# Fitting a minibinder to a ParB/Sulfiredoxin domain

How do you grip a greasy surface bordered by charges? This site on an archaeal ParB/Sulfiredoxin domain-containing protein mixes leucines and isoleucines with lysines, arginines and exposed loop backbone. A binder must cover the oily parts without stranding the polar ones.

The target sequence: MERASPSKASKLKIALEGLHDVKIRGRTGKIPIENLMPTQKMIYADELQGREYEIKKGLAEPIIVIKKKDYHVLIDGHHRVIAALRLGIKELDAHILEMDRDVELGIEKTAREQGLRTPDDIEIIDYAHHPLVEITTRLLKRNENASDTR

The starting 93-residue minibinder: MNELLRDILELLFSDSGKASEEVDEDGTVTFTLELYDPETDKLFTLTFTIKKKNGTFDVTIDNGDDSVTVTFSPDDVDELLIFLIDVVDYFNR

A model of the two together, with the target as the first chain:
Amino acid sequence: MERASPSKASKLKIALEGLHDVKIRGRTGKIPIENLMPTQKMIYADELQGREYEIKKGLAEPIIVIKKKDYHVLIDGHHRVIAALRLGIKELDAHILEMDRDVELGIEKTAREQGLRTPDDIEIIDYAHHPLVEITTRLLKRNENASDTR
Amino acid sequence: MNELLRDILELLFSDSGKASEEVDEDGTVTFTLELYDPETDKLFTLTFTIKKKNGTFDVTIDNGDDSVTVTFSPDDVDELLIFLIDVVDYFNR
């Protein structure tokens, strides 16, 4: 039984409880991954090989999702989800966070505006990248969209 | 809201061991992350400056060579917090 990293899921719980003034209940369990709502539009092909290896060896960290009434929002683990789907795996271990009120998160709203509904909507970028560039590029692309006058 | 964000940031990062935080007199929060890049085998620093404006927050990210500023509002500031948690988790060494 793989253990979730409580530090990241716990930090997400703390941040969202504080910001939205809600209580969040966390649990771990297996979750179907084909219909998770993504919050990242792009992932990188070179990282998928590492995630496939980790999944095959039983070393993959649980993904993190926020449970809604009729769907789950994928917060962490986009590479693992795509890697698992490529391997024909239909479920992954997850930290499942559930708020005690129905709050639409900003990250969720942004994902909908980008047309993200299921993992099929994720683009795979197959050039080499520095991990820092990936992380900051997500934030930079948000800024370009927000300030675009069209 | 700026005090709320500071309190959350202190709670999230007080135990990281690789972060430091400074708050100036106008409520601008500057925190610095000392991170390890395994590809270059070197330490590097990211500096985040959060400046409150009328109803929004400007976040400047500086890596020593380049900087970028992104604006958040109370409606979407959870994106900032999730991003910072991702950064610290990825480079947590």
């Amino acid at each position: 039984m793989e253990r979730a990293s409580p530090s990241k899921a716990s930090k997400l719980k703390i941040a969202l409880e504080g910001l939205h003034d809600v209580k969040i209940r966390g649990r771990t369990g297996k979750i179907p991954i084909e219909n998770l709502m993504p919050t990242q539009k792009m992932i990188y092909a070179d990282e998928l090989q590492g995630r496939e290896y980790e999944i095959k060896k039983g070393l993959a960290e649980p993904i993190i999702v926020i449970k809604k009434k009729d769907y789950h929002v994928l917060i962490d683990g986009h590479h693992r989800v795509i890697a698992a789907l490529r391997l024909g795996i239909k479920e992954l271990d997850a930290h499942i966070l559930e708020m005690d009120r129905d709050v639409e998160l900003g990250i969720e709203k942004t994902a909908r505006e980008q047309g993200l509904r299921t993992p099929d909507d994720i683009e795979i970028i197959d050039y080499a990248h520095h991990p820092l560039v990936e992380i900051t590029t997500r934030l930079l692309k948000r800024n370009e969209n927000a300030s675009d006058t069209r | 809201m700026n005090e709320l964000l500071r309190d959350i940031l202190e709670l999230l990062f007080s135990d990281s061991g690789k972060a430091s935080e400074e708050v100036d007199e106008d409520g601008t929060v500057t925190f610095t992350l000392e991170l390890y890049d395994p590809e270059t085998d070197k330490l590097f620093t990211l500096t985040f400056t959060i400046k409150k404006k009328n109803g929004t927050f400007d976040v400047t990210i500086d890596n020593g060579d380049d900087s970028v500023t992104v604006t958040f509002s109370p409606d979407d500031v959870d994106e900032l917090l999730i991003f910072l948690i991702d950064v610290v988790d990825y480079f947590n060494r």

Every structure and binding effect here is a computed guess, presumably reasonable but never measured.

## 1. T71P + D76L

Binder residues Thr71 and Asp76 meet target Arg142 through a backbone hydrogen bond and a salt bridge, respectively. Does T71P + D76L affect binding at all?

Not really: the prediction is neutral, so the start remains the current lead. Both links vanish, but the binder shifts and its Asp37 pairs with that arginine, perhaps compensating.

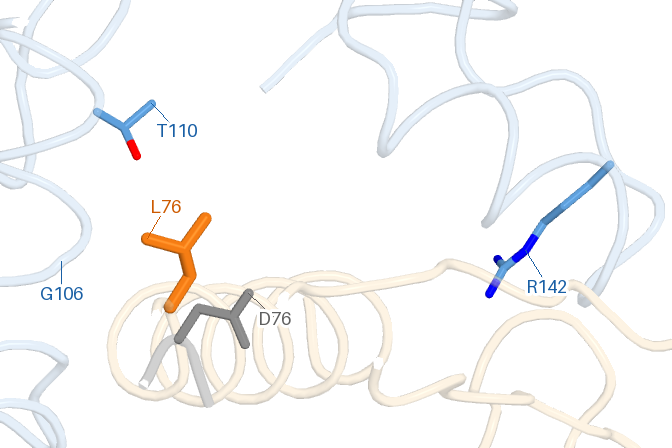
D76L beside target Gly106, Thr110 and Arg142, with the old side chain gray, the new orange and target residues blue. Throughout, dashed lines are the polar contacts of just the one model drawn; the text counts only contacts that most of the models share.

## 2. L12A + F83L + D86N

In the binder's helices, Leu12 touches target Lys11 and Ile14, Phe83 covers target Ile135, Thr136 and Leu139, and Asp86 pairs with target Lys8 and Arg138. Does this mutant hold on more tightly?

Seemingly not; its predicted grip loosens. Ala12 merely grazes Lys11, Leu83 retains only Ile135, and Asn86 hydrogen-bonds to Lys8. Reduced packing and lost charge may both contribute.

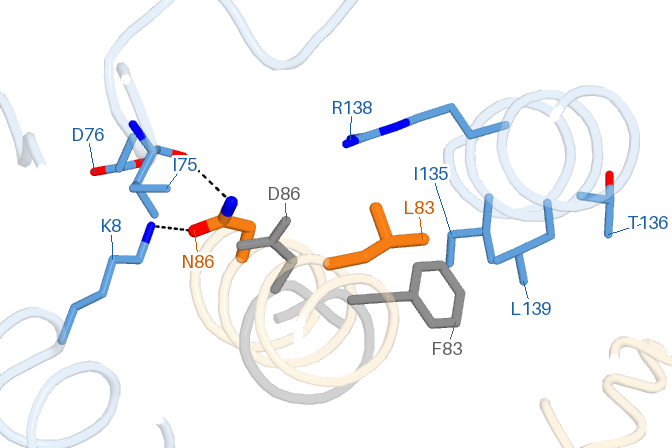
D86N and F83L near target Lys8, Ile135, Arg138 and Leu139.

## 3. V77Y + D89R + F91Y

Along the binder's second helix, Val77, Asp89 and Phe91 meet target Leu19, Lys8 and Leu132, respectively. Would you keep this mutant or drop it?

Drop it; predicted binding suffers badly. No reliable bound arrangement emerges, so crowding by the tyrosines or repulsion between Arg89 and target Lys8 remains speculation.

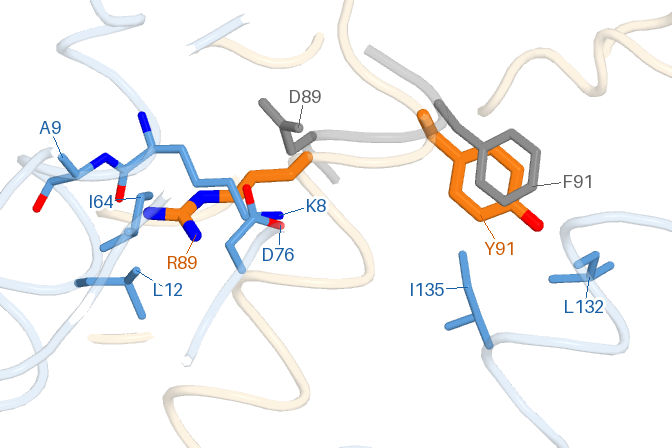
D89R and F91Y overlaid on the earlier pose, near target Lys8, Leu132 and Ile135.

## 4. F44Q + D78E

Phe44, on the binder's third strand, touches target Leu132. Asp78, in its second helix, touches target Leu105 and hydrogen-bonds to the Gly106 and Ile107 backbone. Do these changes make any difference?

Yes, predicted binding strengthens, making this the current lead. Glu78 preserves those contacts, reaches target Leu16 and Leu19, and hydrogen-bonds to His20, while Gln44 skims target Leu139 and Leu140. Glutamate's extra length plausibly helps, but the binder also shifts, and neither change is tested alone.

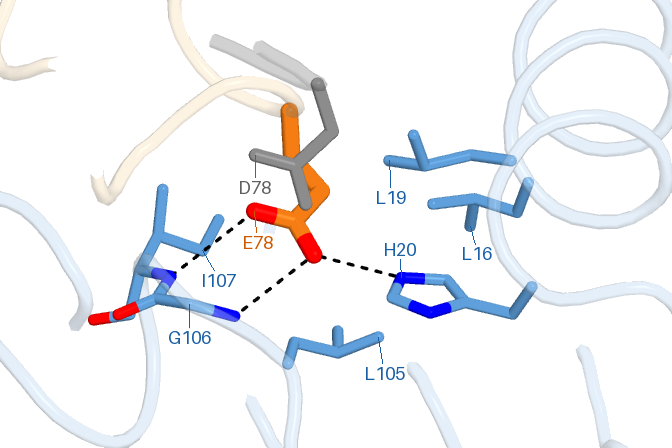
D78E among target Leu16, Leu19, His20 and Leu105 through Ile107.

## 5. D76S + Y90W

Binder Asp76 now hydrogen-bonds to target Ile107 and Thr110, while binder Tyr90 rests against target Thr136, Leu140 and Arg142. Is this mutant's hold any tighter?

Apparently not; the modelled grip stays similar, and the current lead stands. Ser76 makes only glancing contacts, and Trp90 trades target Arg142 for Leu132, suggesting some tolerance at both positions.

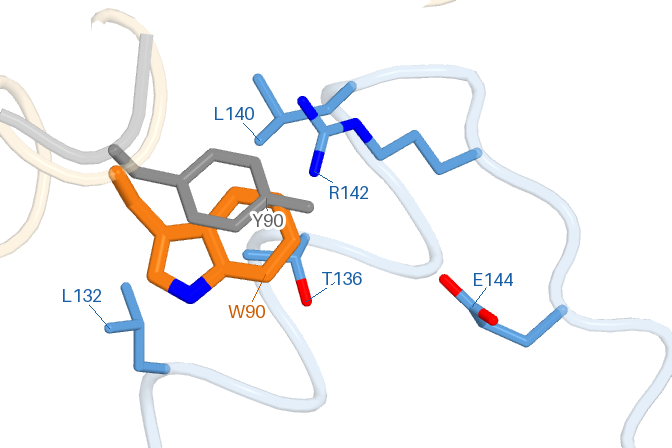
Y90W near target Leu132, Thr136, Leu140 and Arg142.

## 6. E78Q + N92D

Binder Glu78 spans target His20 and the Gly106 loop; farther along its helix, Asn92 grazes target Ser5. Is this pair worth keeping?

No, computed binding falls sharply. Asp92 gains a salt bridge to target Lys11, but Gln78 loses target Leu16, Leu105 and the Ile107 backbone bond. A carboxylate probably suits that loop's backbone NH groups better than an amide does.

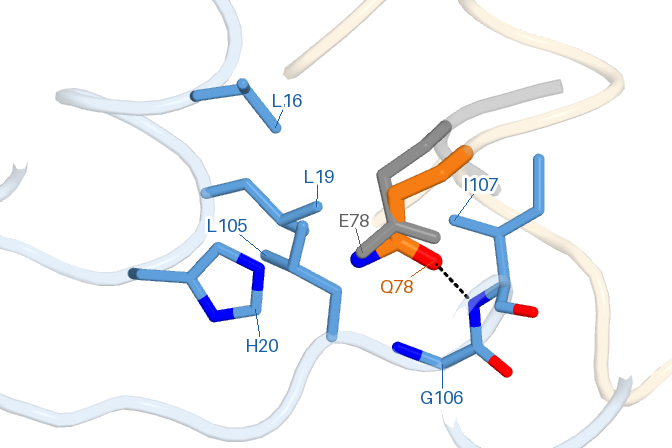
E78Q beside target His20, Leu105, Gly106 and Ile107.

## 7. L4K + I8V + Y90R

In the binder's first helix, Leu4 touches target Leu19, and Ile8 covers target Ala15, Gly18 and Leu19. Binder Tyr90 still meets target Thr136, Leu140 and Arg142. Does this trio alter binding?

Yes, it strengthens predicted binding and becomes the current lead. Lys4 forms a salt bridge with target Asp21, Val8 retains Ala15 and Gly18, and Arg90 retains Thr136. The new charge pair may outweigh the reduced packing.

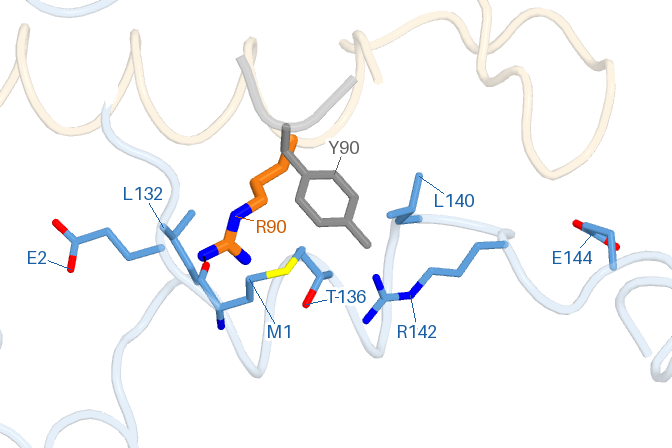
Y90R near target Thr136, Leu140 and Arg142.

## 8. D76Q + V87T + F91Q

Binder Asp76 hydrogen-bonds to target Thr110, while binder Val87 and Phe91 together cover target Leu132, Ile135, Leu139 and Leu140. Does this mutant cling more firmly?

Seemingly not; its modelled grip is far looser. The binder sits differently, and none of the new residues makes lasting contact. Polar side chains likely suit this oily patch poorly.

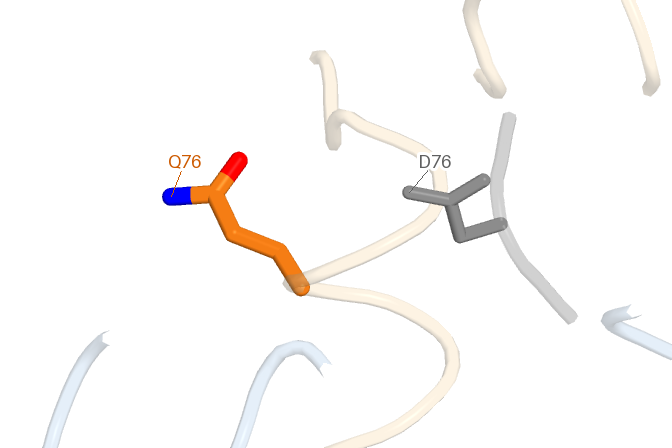
D76Q, with the old binder overlaid on the new pose.

## 9. M1L + D37E + D86A

Binder Met1 has no stable contact, loop residue Asp37 grazes target Arg142, and Asp86 pairs with target Lys8. Keep these changes or drop them?

Drop them; predicted binding is much weaker. Glu37 gains a salt bridge to Arg142, but Ala86 gives up Lys8, and binder Asp89 loses its bridge to target Lys11. Those broken pairs may dominate.

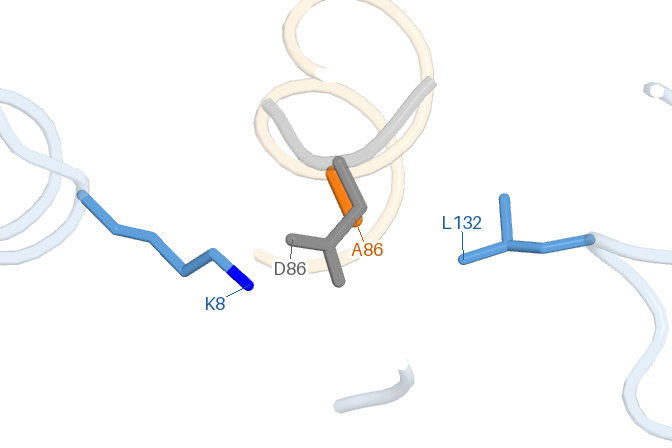
D86A beside target Lys8 and Leu132.

## 10. K42R + S67A

Binder loop residue Lys42 has no regular partner, while strand residue Ser67 makes a backbone hydrogen bond to target Arg138. Does K42R + S67A do anything?

Yes, it weakens predicted binding. Arg42 remains unengaged and Ala67 preserves the bond, so the local contacts don't explain the loss.

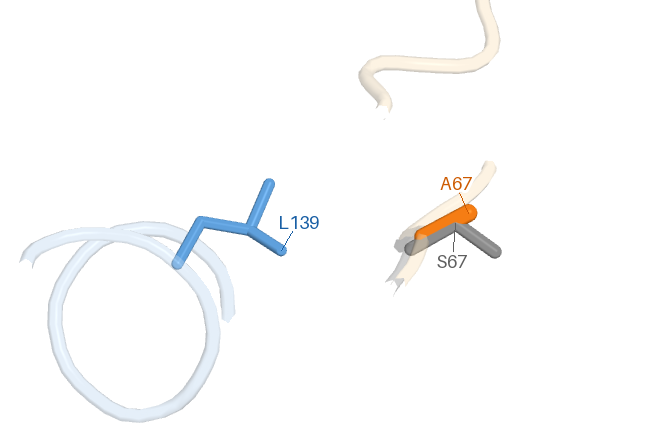
S67A near target Leu139.

## 11. L11F + D37N

Binder Leu11 and Asp37 lightly brush target Ile14 and Arg142, respectively. Does replacing them tighten the hold?

Apparently not; the computed grip loosens, although Phe11 settles against Ile14 and Asn37 bonds to target Leu140's backbone. Packing lost elsewhere, at target Gly106, Thr110 and Leu139, may outweigh these gains.

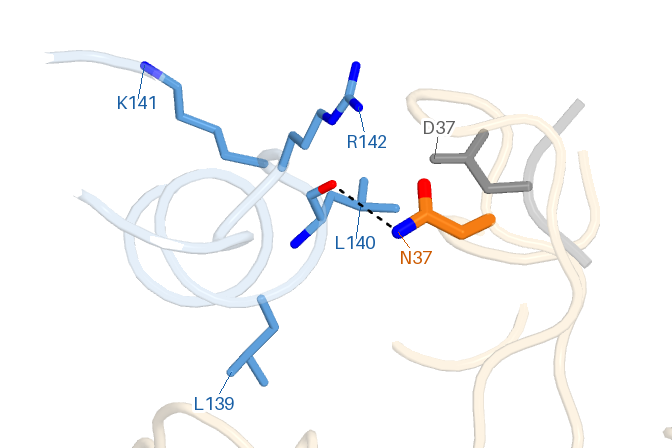
D37N beside target Leu139 through Arg142.

## 12. T40V + I61V + V68S

Binder loop residue Thr40 lacks a steady partner. In the binder's sheet, Ile61 and Val68 both cover target Ile135 and Leu139, with Val68 also reaching Glu134 and Arg138. Would you keep this one?

No, predicted binding suffers. Val40 finds target Arg142, but Val61 loses Ile135 and Ser68 offers only a hydrogen bond to Arg138. The smaller side chains probably leave the oily surface less covered.

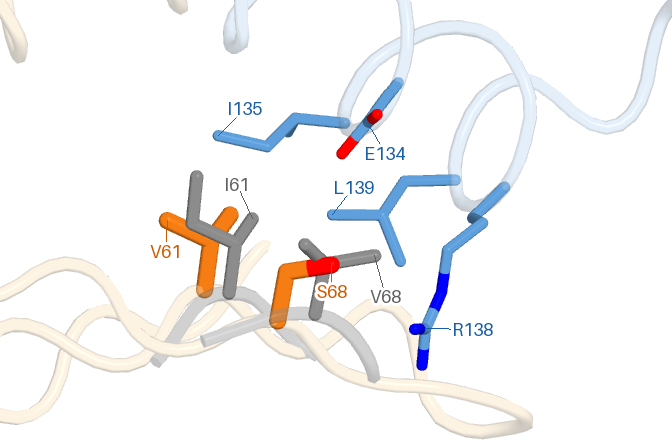
V68S and I61V near target Glu134, Ile135, Arg138 and Leu139.

## 13. F31Y + D37G

Phe31, on the binder's second strand, makes no lasting target contact, and Asp37 only skims target Arg142. Does changing them matter?

Yes, predicted binding strengthens, giving a new current lead. Neither new residue engages the target, but binder Thr40 and Asp41 gain backbone hydrogen bonds to target Asn143. Glycine's flexibility may let the loop settle, though Tyr31 could contribute.

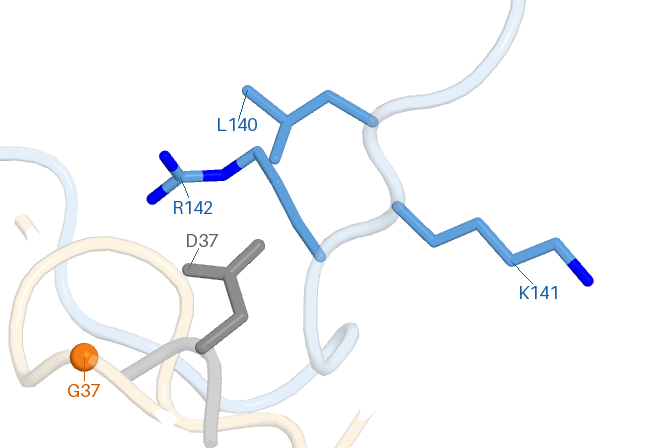
D37G near target Leu140, Lys141 and Arg142.

## 14. K42R + Q44F + D66E

Binder Lys42 now lies against target Lys141 and Arg142, Gln44 bonds to that lysine's backbone, and Asp66 pairs with target Arg138 while touching Leu139. Does this mutant grip harder?

Seemingly not; its predicted hold weakens greatly. Glu66 keeps the salt bridge, but Arg42 disengages, Phe44 trades the hydrogen bond for packing against target Leu140, and binder Thr40 loses its contacts. Disruption of this loop is a plausible cause.

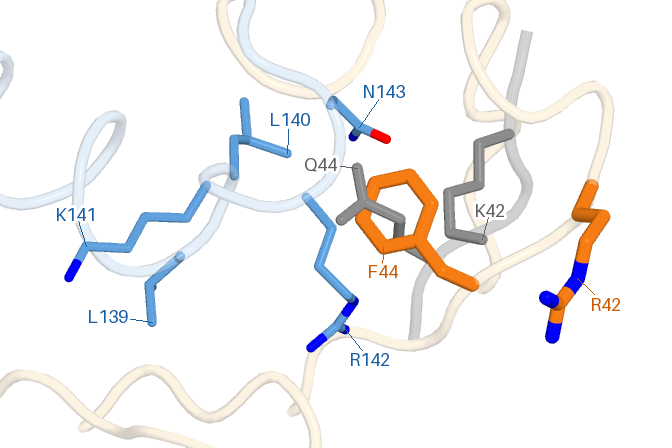
Q44F and K42R beside target Leu139 through Asn143.

## 15. T40R + S67K

Binder Thr40 touches target Leu140 and Arg142 and bonds to Asn143, while Ser67 has its backbone bond to target Arg138. Keep or drop?

Either way; predicted binding hardly shifts, and the current lead stays. Lys67 preserves its bond while Arg40 lets go. New packing by binder Leu35 and Leu46 may compensate.

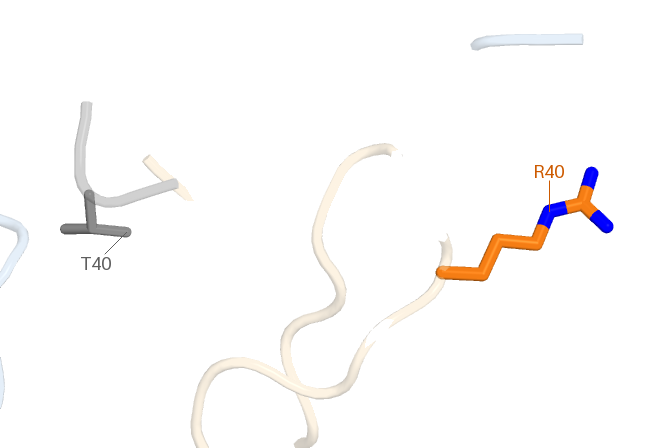
T40R, with the old binder overlaid on the new pose.

## What this target wants

The best design is mutant 13, carrying L4K + I8V + F31Y + D37G + F44Q + D78E + Y90R. It is predicted to bind far better than the start, with a confidently modelled interface.

Its sequence: MNEKLRDVLELLFSDSGKASEEVDEDGTVTYTLELYGPETDKLQTLTFTIKKKNGTFDVTIDNGDDSVTVTFSPDDVEELLIFLIDVVDRFNR

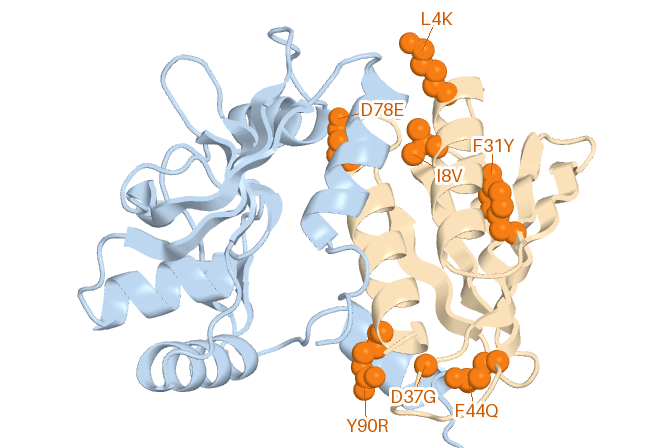
The final complex, with the target pale blue, the binder pale orange and changed side chains as orange spheres.

The predictions favor a hydrophobic center. Binder Val8, Leu12, Val77, Ile82 and Ile85 cover the target helix bearing Leu12, Ala15 and Leu19, while binder Ile61, Val68, Phe83, Val87 and Phe91 cover the patch around target Ile135 and Leu139.

Around that center, they favor matched polar partners: Glu78 for target His20 and the Gly106 loop, Lys4 for target Asp21, and acids at binder positions 66, 86 and 89 for target Arg138, Lys8 and Lys11. Near the target's Lys141 loop, flexible Gly37 and hydrogen-bonding Gln44 appear suitable.

They disfavor shrinking the central side chains, making them polar, or removing the second helix's acids. Because the changes come in groups, each single-position preference remains an inference.